Interviewer: The target is a sulfurtransferase TusA family protein from Shewanella, possibly just one domain of it, and the binder is a nanobody. Residues are numbered sequentially along each chain shown.
Target sequence: MQIFDLKTTRCPEAMIYVRRALSSAISDNFKGDLQLRTIEQSMKRDLPYYLAQLEHSDVKLISAITSPLEESVKERWLEDAEAIEDDLLNIDEQIIFNIKFS
Starting nanobody, the first template: QVQLVESGGGLVQAGDSLRLSCAASGRTLSNRRVAWFRQAPGKEREFVAAIRWSDGSTYYADSVRGRFTISKDNAKNTVNLRMNSLKSEDTAIYYCAASPPFSDSDGRHSFFYDYWGQGTQVTVSS

Predicted complex (target, then binder):
């Protein structure tokens, strides 16, 4: 399983990066499972909508699960300079999308 | 936008060393993965090496492990690939690629990368 963790990236960049990654995976004939992780709540609507508009029967959204964003994950992002405190203000959830390329 | 420019390619003999550089303009590489991929004529593009900028972790394809070294230069905003003990099968166009600021994977798949350079040719003659 491959993980694409957007961390604190927001839209429009988040969906731009995801569209590019999905297009590249299709073009490379990638087969397997991809897990996308995001804190951007608008992607609950936007990613399923984008995947539904694709006319590729080989690419399917399997699940979209909201889960807690653990404090230990936030701390690691801050320690690794992957985020600053303002990026995480009032952020306590993430969405995990599971996508299958068959 | 990030623009990536590779340099340092050329024609060398088997056993020689070569150093490739990848320079970024527009944005820093500081929170990204940066990788080298290569593509020989008639072959699929393959992963060579990657570096996670934040902690300096490196990842190598088995075919180059022990011969190639990826490194970064924070001051110059560049990534380098030192290639030792070059073989004819290393002949390819070498591409530098940068990710969005993300990913806890080893960064081996091309779909993790959204910015790509134009490539630099490396030719190893026997």
Every structure and every binding effect discussed here is computed, not measured. Round one makes a single change in CDR3, the nanobody's longest binding loop: F to W at position 102. What does the old residue do?

Designer: F102 packs against F4 and D5 on a strand of the target. The change is predicted to be tolerated, ranking about level with the template, which stays as it is. W102 now rests against the target's E82 instead. Nearby, the binder's P101 gains contact with Y17, S103 with F4, and D104 pairs with D5 backbone to backbone, while F111 loses A21. Perhaps one large aromatic ring simply stands in for another, with gains and losses roughly cancelling.

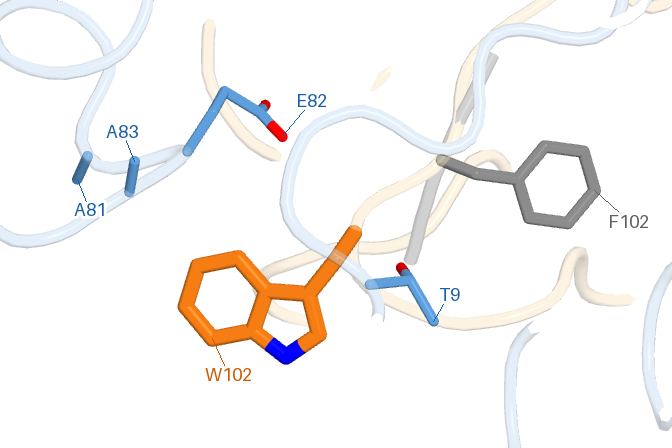
F to W at position 102, with the old binder laid onto the new pose: old side chain gray, new one orange, target residues T9, A81, E82 and A83 blue. Dashes in these pictures mark polar contacts in a single prediction; some don't hold up in repeat predictions, and the text doesn't count them.

Interviewer: The next round makes two changes further along CDR3, F to V at position 111 and F to M at position 112. What is at stake?

Designer: F111 fills a largely greasy patch made by the target's A21, S24, A25, F30 and L34. Its neighbor F112 lies on Q2 and F4. The double change is a poorer predicted binder, so both phenylalanines stay. The model offers no pose reliable enough to read new contacts from. Valine is shorter than phenylalanine and may fill the patch less well, but the round can't separate the two changes.

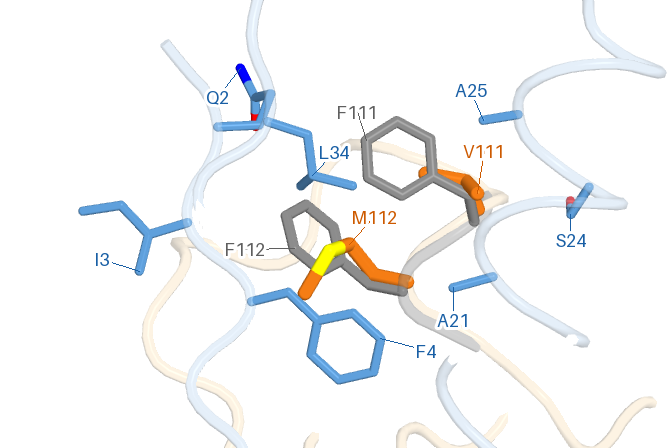
F to V at position 111 and F to M at position 112, laid onto the earlier design's pose, with target residues Q2, I3, F4, A21, S24, A25 and L34.

Interviewer: Position 111 comes up again, now F to Q, together with N to Y at position 31 in CDR1. What do those two touch in the template?

Designer: F111 covers the same greasy patch, while N31 only grazes the target's E82. Predicted binding is weaker with the pair in place, and the template is kept. Once more there is no dependable pose. A polar glutamine is a poor match for mostly nonpolar surroundings, which may contribute, though the tyrosine at 31 is not ruled out.

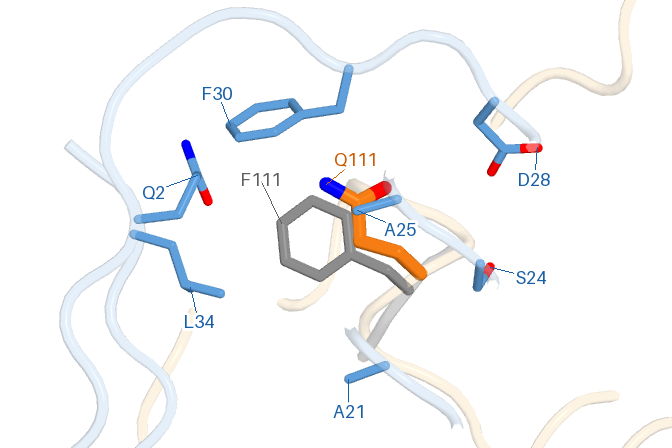
F to Q at position 111, laid onto the earlier design's pose, with target residues Q2, A21, S24, A25, D28, F30 and L34.

Interviewer: Now a single change, S to W at position 105, also in CDR3. Does the serine do much?

Designer: Very little; S105 has only a marginal contact with the target's I3. Even so, the tryptophan ranks worse, and serine stays. No trustworthy pose emerges for the variant. The lost contact is too small to explain the result, so the likelier trouble is the size of the new side chain.

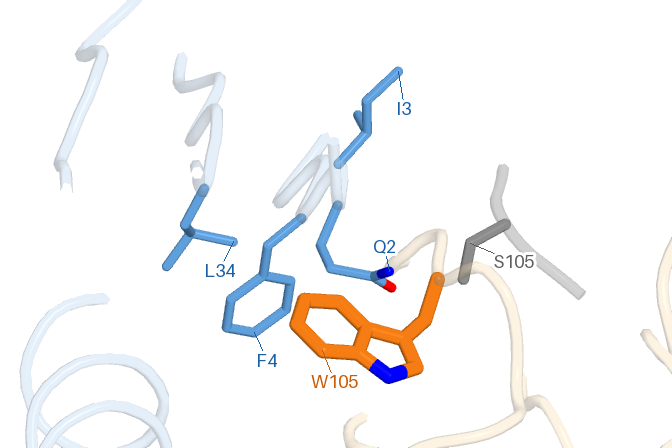
S to W at position 105, with target residues Q2, I3, F4 and L34.

Interviewer: Over to CDR2, where the change is S to Y at position 54. What is the serine near?

Designer: It sits at the edge of the target's D80 and E82, hardly in contact with either. The change is predicted to be tolerated, with no real difference in rank, and the template carries on without it. Y54 does lie against D80 and E82, and P101 picks up Y17, but F102 gives up F4. The larger side chain reaches more of the target, and the loss at F102 may offset that.

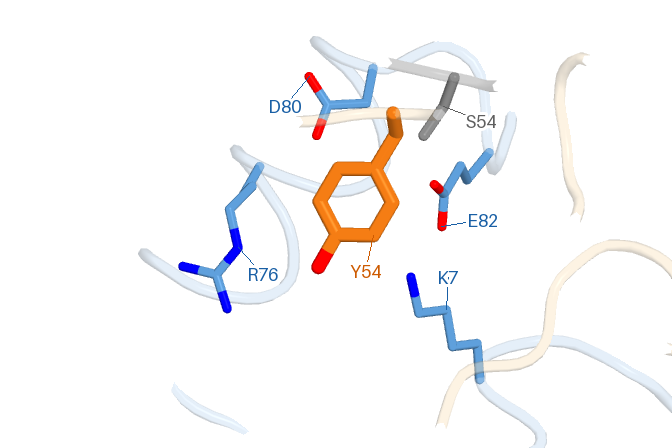
S to Y at position 54, with target residues K7, R76, D80 and E82.

Interviewer: Back to CDR3, near its end: D to W at position 114. What does the aspartate contribute?

Designer: D114 forms a salt bridge with the target's R20, on a helix. Tryptophan there is predicted to be damaging, and the aspartate is retained. The variant has no pose firm enough to interpret. Tryptophan is far bulkier than aspartate, so crowding is one plausible reason.

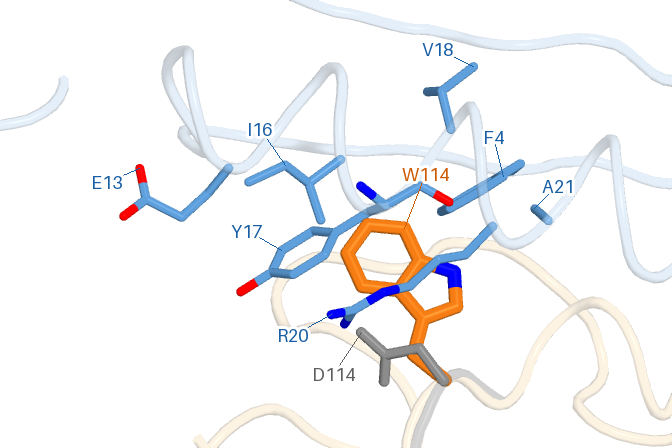
D to W at position 114, laid onto the earlier design's pose, with target residues F4, E13, I16, Y17, V18, R20 and A21.

Interviewer: Next is H to G at position 109, on its own. Where does the histidine point?

Designer: Toward the target's Q2 and F30, packing on both. The glycine version is predicted to bind worse, so H109 remains. Its new contacts can't be read with confidence. Glycine has no side chain, which probably leaves that surface uncovered.

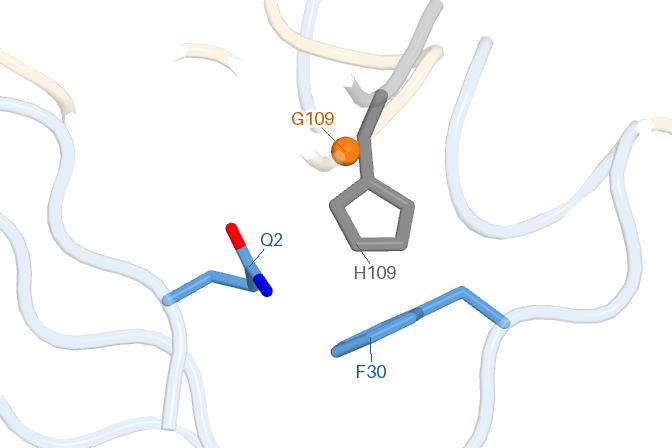
H to G at position 109, with target residues Q2 and F30.

Interviewer: This round pairs P to E at position 100 with F to T at position 111. What do the old residues hold?

Designer: P100 leans on the target's Y17, and F111 covers the patch around A21, S24, A25, F30 and L34. The pair ranks worse than the template, which is unchanged. The prediction again lacks a clear pose. Threonine is smaller and more polar than phenylalanine, a likely handicap in that patch, but the glutamate may matter too.

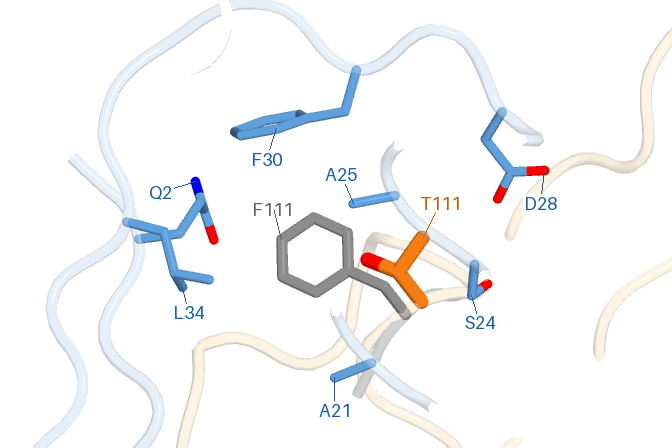
F to T at position 111, laid onto the earlier design's pose, with target residues Q2, A21, S24, A25, D28, F30 and L34.

Interviewer: Now F to Y at position 111 goes in with Y to L at position 115. What is new about 115?

Designer: It closes out CDR3, where Y115 has only a glancing contact with the target's Y17. F111 is in its usual patch. Together the changes make a poorer predicted binder, and neither is adopted. There is no convincing pose. At 111, tyrosine keeps the ring but adds a polar hydroxyl, which may suit greasy neighbors less; this round alone can't say which change is responsible.

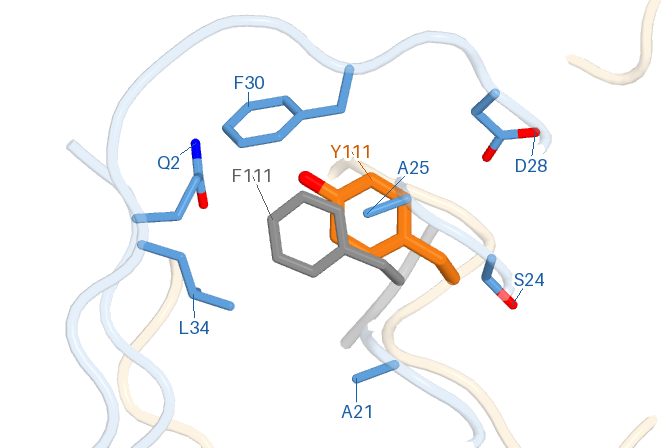
F to Y at position 111, with target residues Q2, A21, S24, A25, D28, F30 and L34.

Interviewer: Then the leucine is tried alone: Y to L at position 115, with F111 untouched. How does that fare?

Designer: The tyrosine being replaced only skims Y17. This change is predicted to be advantageous, and L115 enters the template. Yet the leucine makes no lasting contact with the target, so the contacts don't explain the gain. Set beside the previous round, it suggests that F to Y at 111 was the harmful partner there.

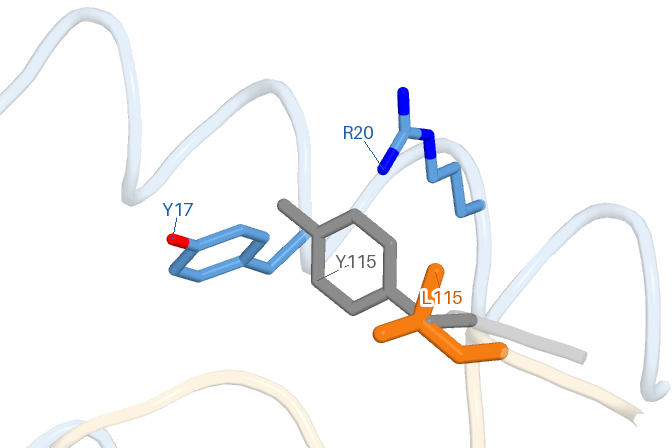
Y to L at position 115, with target residues Y17 and R20.

Interviewer: With L115 in place, two neighbors change together: F to L at position 111 and F to Y at position 112. What do the phenylalanines touch now?

Designer: F111 touches the target's Q2, S24, A25, F30 and L34, and F112 lies on F4. The double change is a better predicted binder, and both residues join the template. The whole pose shifts. L111 keeps Q2, A25 and F30, while Y112 packs on Q2 and F4 and its side chain hydrogen-bonds to Q2 and to the backbone of I3. Elsewhere, R45 reaches D28, and F102 reaches L6 and T9. Tyrosine's hydroxyl allows hydrogen bonds that phenylalanine cannot make, a likely part of the gain, though the two changes are not separated.

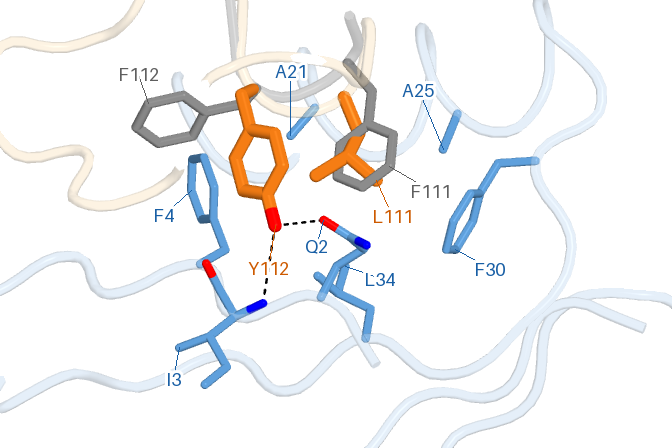
F to L at position 111 and F to Y at position 112, with target residues Q2, I3, F4, A21, A25, F30 and L34.

Interviewer: The next pair is D to G at position 104 and Y to M at position 113. What are they doing in this template?

Designer: D104 has mixed surroundings: a salt bridge with the target's K7, but also the like charge of D5 close by. Y113 just brushes S24. Predicted binding is much weaker with both changes, so neither is kept. No pose can be trusted. Glycine cannot replace the charge that pairs with K7, which may weigh heavily, though the methionine's share is unknown.

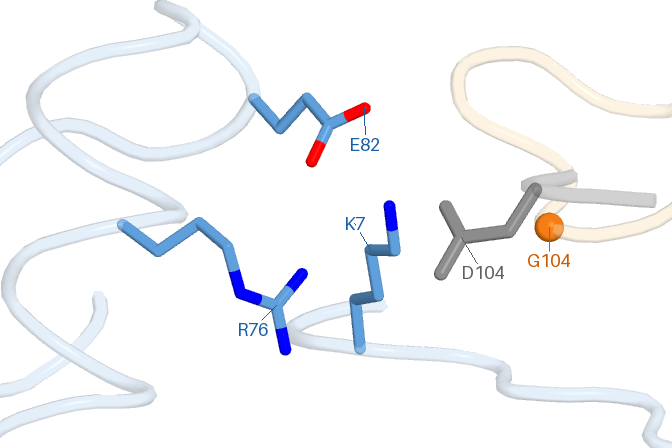
D to G at position 104, laid onto the earlier design's pose, with target residues K7, R76 and E82.

Interviewer: A single change follows, P to V at position 101. Is that proline important?

Designer: By its contacts, hardly: P101 only grazes the target's Y17. Yet valine is predicted to be severely damaging, and the proline stays. The variant gives no clear pose, and so slight a contact doesn't account for so large a drop.

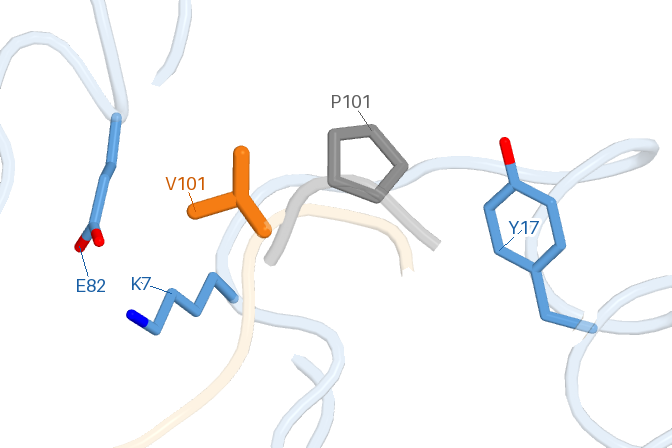
P to V at position 101, with target residues K7, Y17 and E82.

Interviewer: Position 102 returns with F to V, alongside Y to N at position 113. What does F102 touch by this stage?

Designer: A good deal: the target's F4, D5, L6, K7, T9 and Y17, plus a hydrogen bond from its own backbone to K7. Y113 still only brushes S24. The pair ranks far worse, leaving the template as it was. The model finds no solid pose. Valine is much smaller than phenylalanine and has no ring, so it probably covers less of that surface, with the asparagine's effect unresolved.

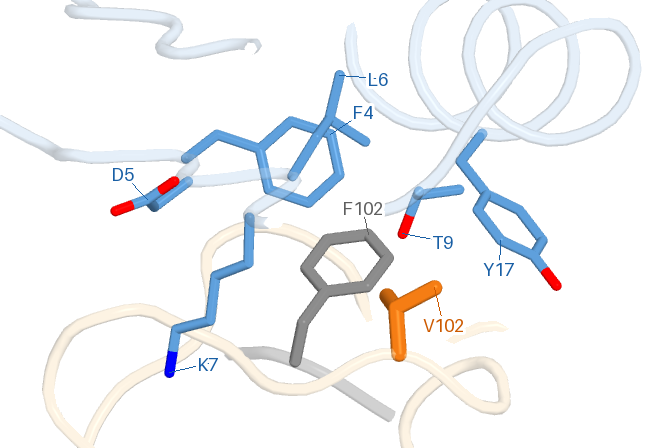
F to V at position 102, with target residues F4, D5, L6, K7, T9 and Y17.

Interviewer: Now Y to F at position 112, together with D to E at position 114. What could they disturb?

Designer: Y112 holds its hydrogen bonds to Q2 and the I3 backbone and packs on Q2 and F4. D114 packs on Y17 and R20 and keeps its salt bridge with R20. The combination is a far poorer predicted binder, and both old residues stay. There is no reliable pose to inspect. Phenylalanine lacks the hydroxyl behind Y112's side-chain hydrogen bonds, a plausible loss, but the longer acid at 114 may also contribute.

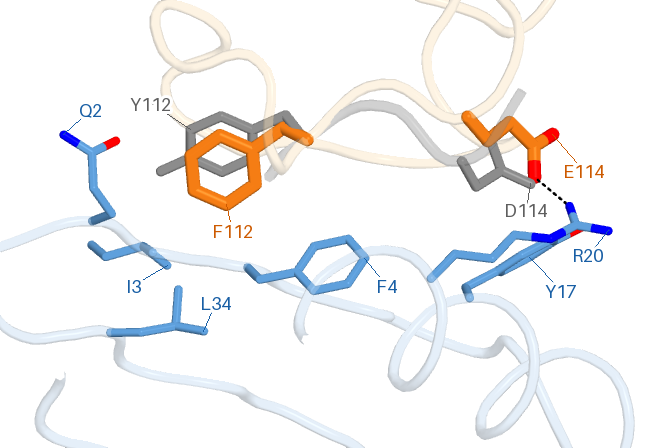
Y to F at position 112 and D to E at position 114, with target residues Q2, I3, F4, Y17, R20 and L34.

Interviewer: The following round changes D to A at position 114 and L to Y at position 115, which puts the starting tyrosine back. What is given up?

Designer: D114's salt bridge with R20, chiefly; L115 barely meets R20. The pair is predicted to be strongly advantageous, and both changes enter the template. A114 packs on Y17 and hydrogen-bonds to R20 through its own backbone, while Y115 now packs on Y17. L111 gains A21 and L34, and F102 loses D5 and T9. The tyrosine's ring against Y17 may help make up for the lost charge pair, but the two changes aren't tested apart.

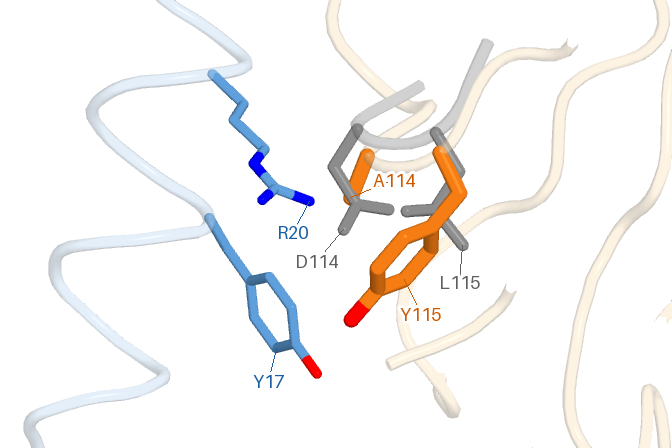
D to A at position 114 and L to Y at position 115, with target residues Y17 and R20.

Interviewer: That is the last round. Which design comes out on top?

Designer: The current template, predicted to bind far better than the starting nanobody. It differs from it by F to L at 111, F to Y at 112 and D to A at 114.
Final design: QVQLVESGGGLVQAGDSLRLSCAASGRTLSNRRVAWFRQAPGKEREFVAAIRWSDGSTYYADSVRGRFTISKDNAKNTVNLRMNSLKSEDTAIYYCAASPPFSDSDGRHSLYYAYWGQGTQVTVSS

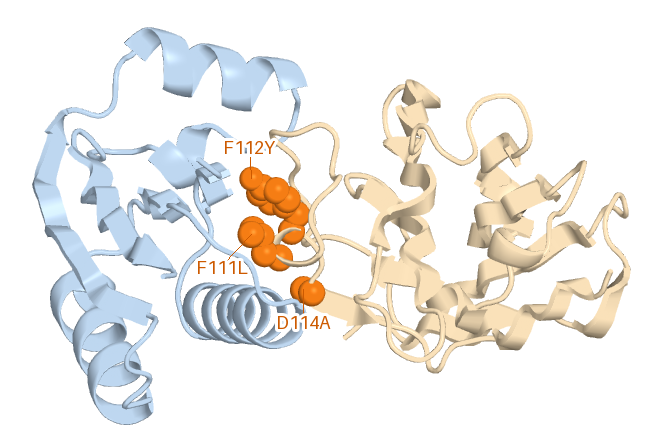
The whole final complex, with the target pale blue, the binder pale orange, and the side chains that differ from the start shown as orange spheres.

Interviewer: What does this target want from a binder?

Designer: The predictions favor a CDR3 that carries most of the interface. Position 102 wants a large aromatic: tryptophan matches phenylalanine early on, while valine falls far behind in a paired change. Position 111 wants a nonpolar side chain with some reach. Leucine sits in the best design, whereas valine, glutamine, threonine and tyrosine all appear in weaker ones, each with a partner. At 112, tyrosine suits the target's Q2, I3 and F4 by combining a ring with hydrogen bonding.

Keep a real side chain at 109, the proline at 101 and, more tentatively, the proline at 100 and the acid at 104, which pairs with K7. Avoid tryptophan at 105 and 114. Small alanine works at 114 alongside Y115, so the salt bridge to R20 looks dispensable in that setting. Position 115 depends on context: leucine helps early, yet tyrosine belongs to the best design. In the framework, R45 is worth keeping for its predicted salt bridge with D28.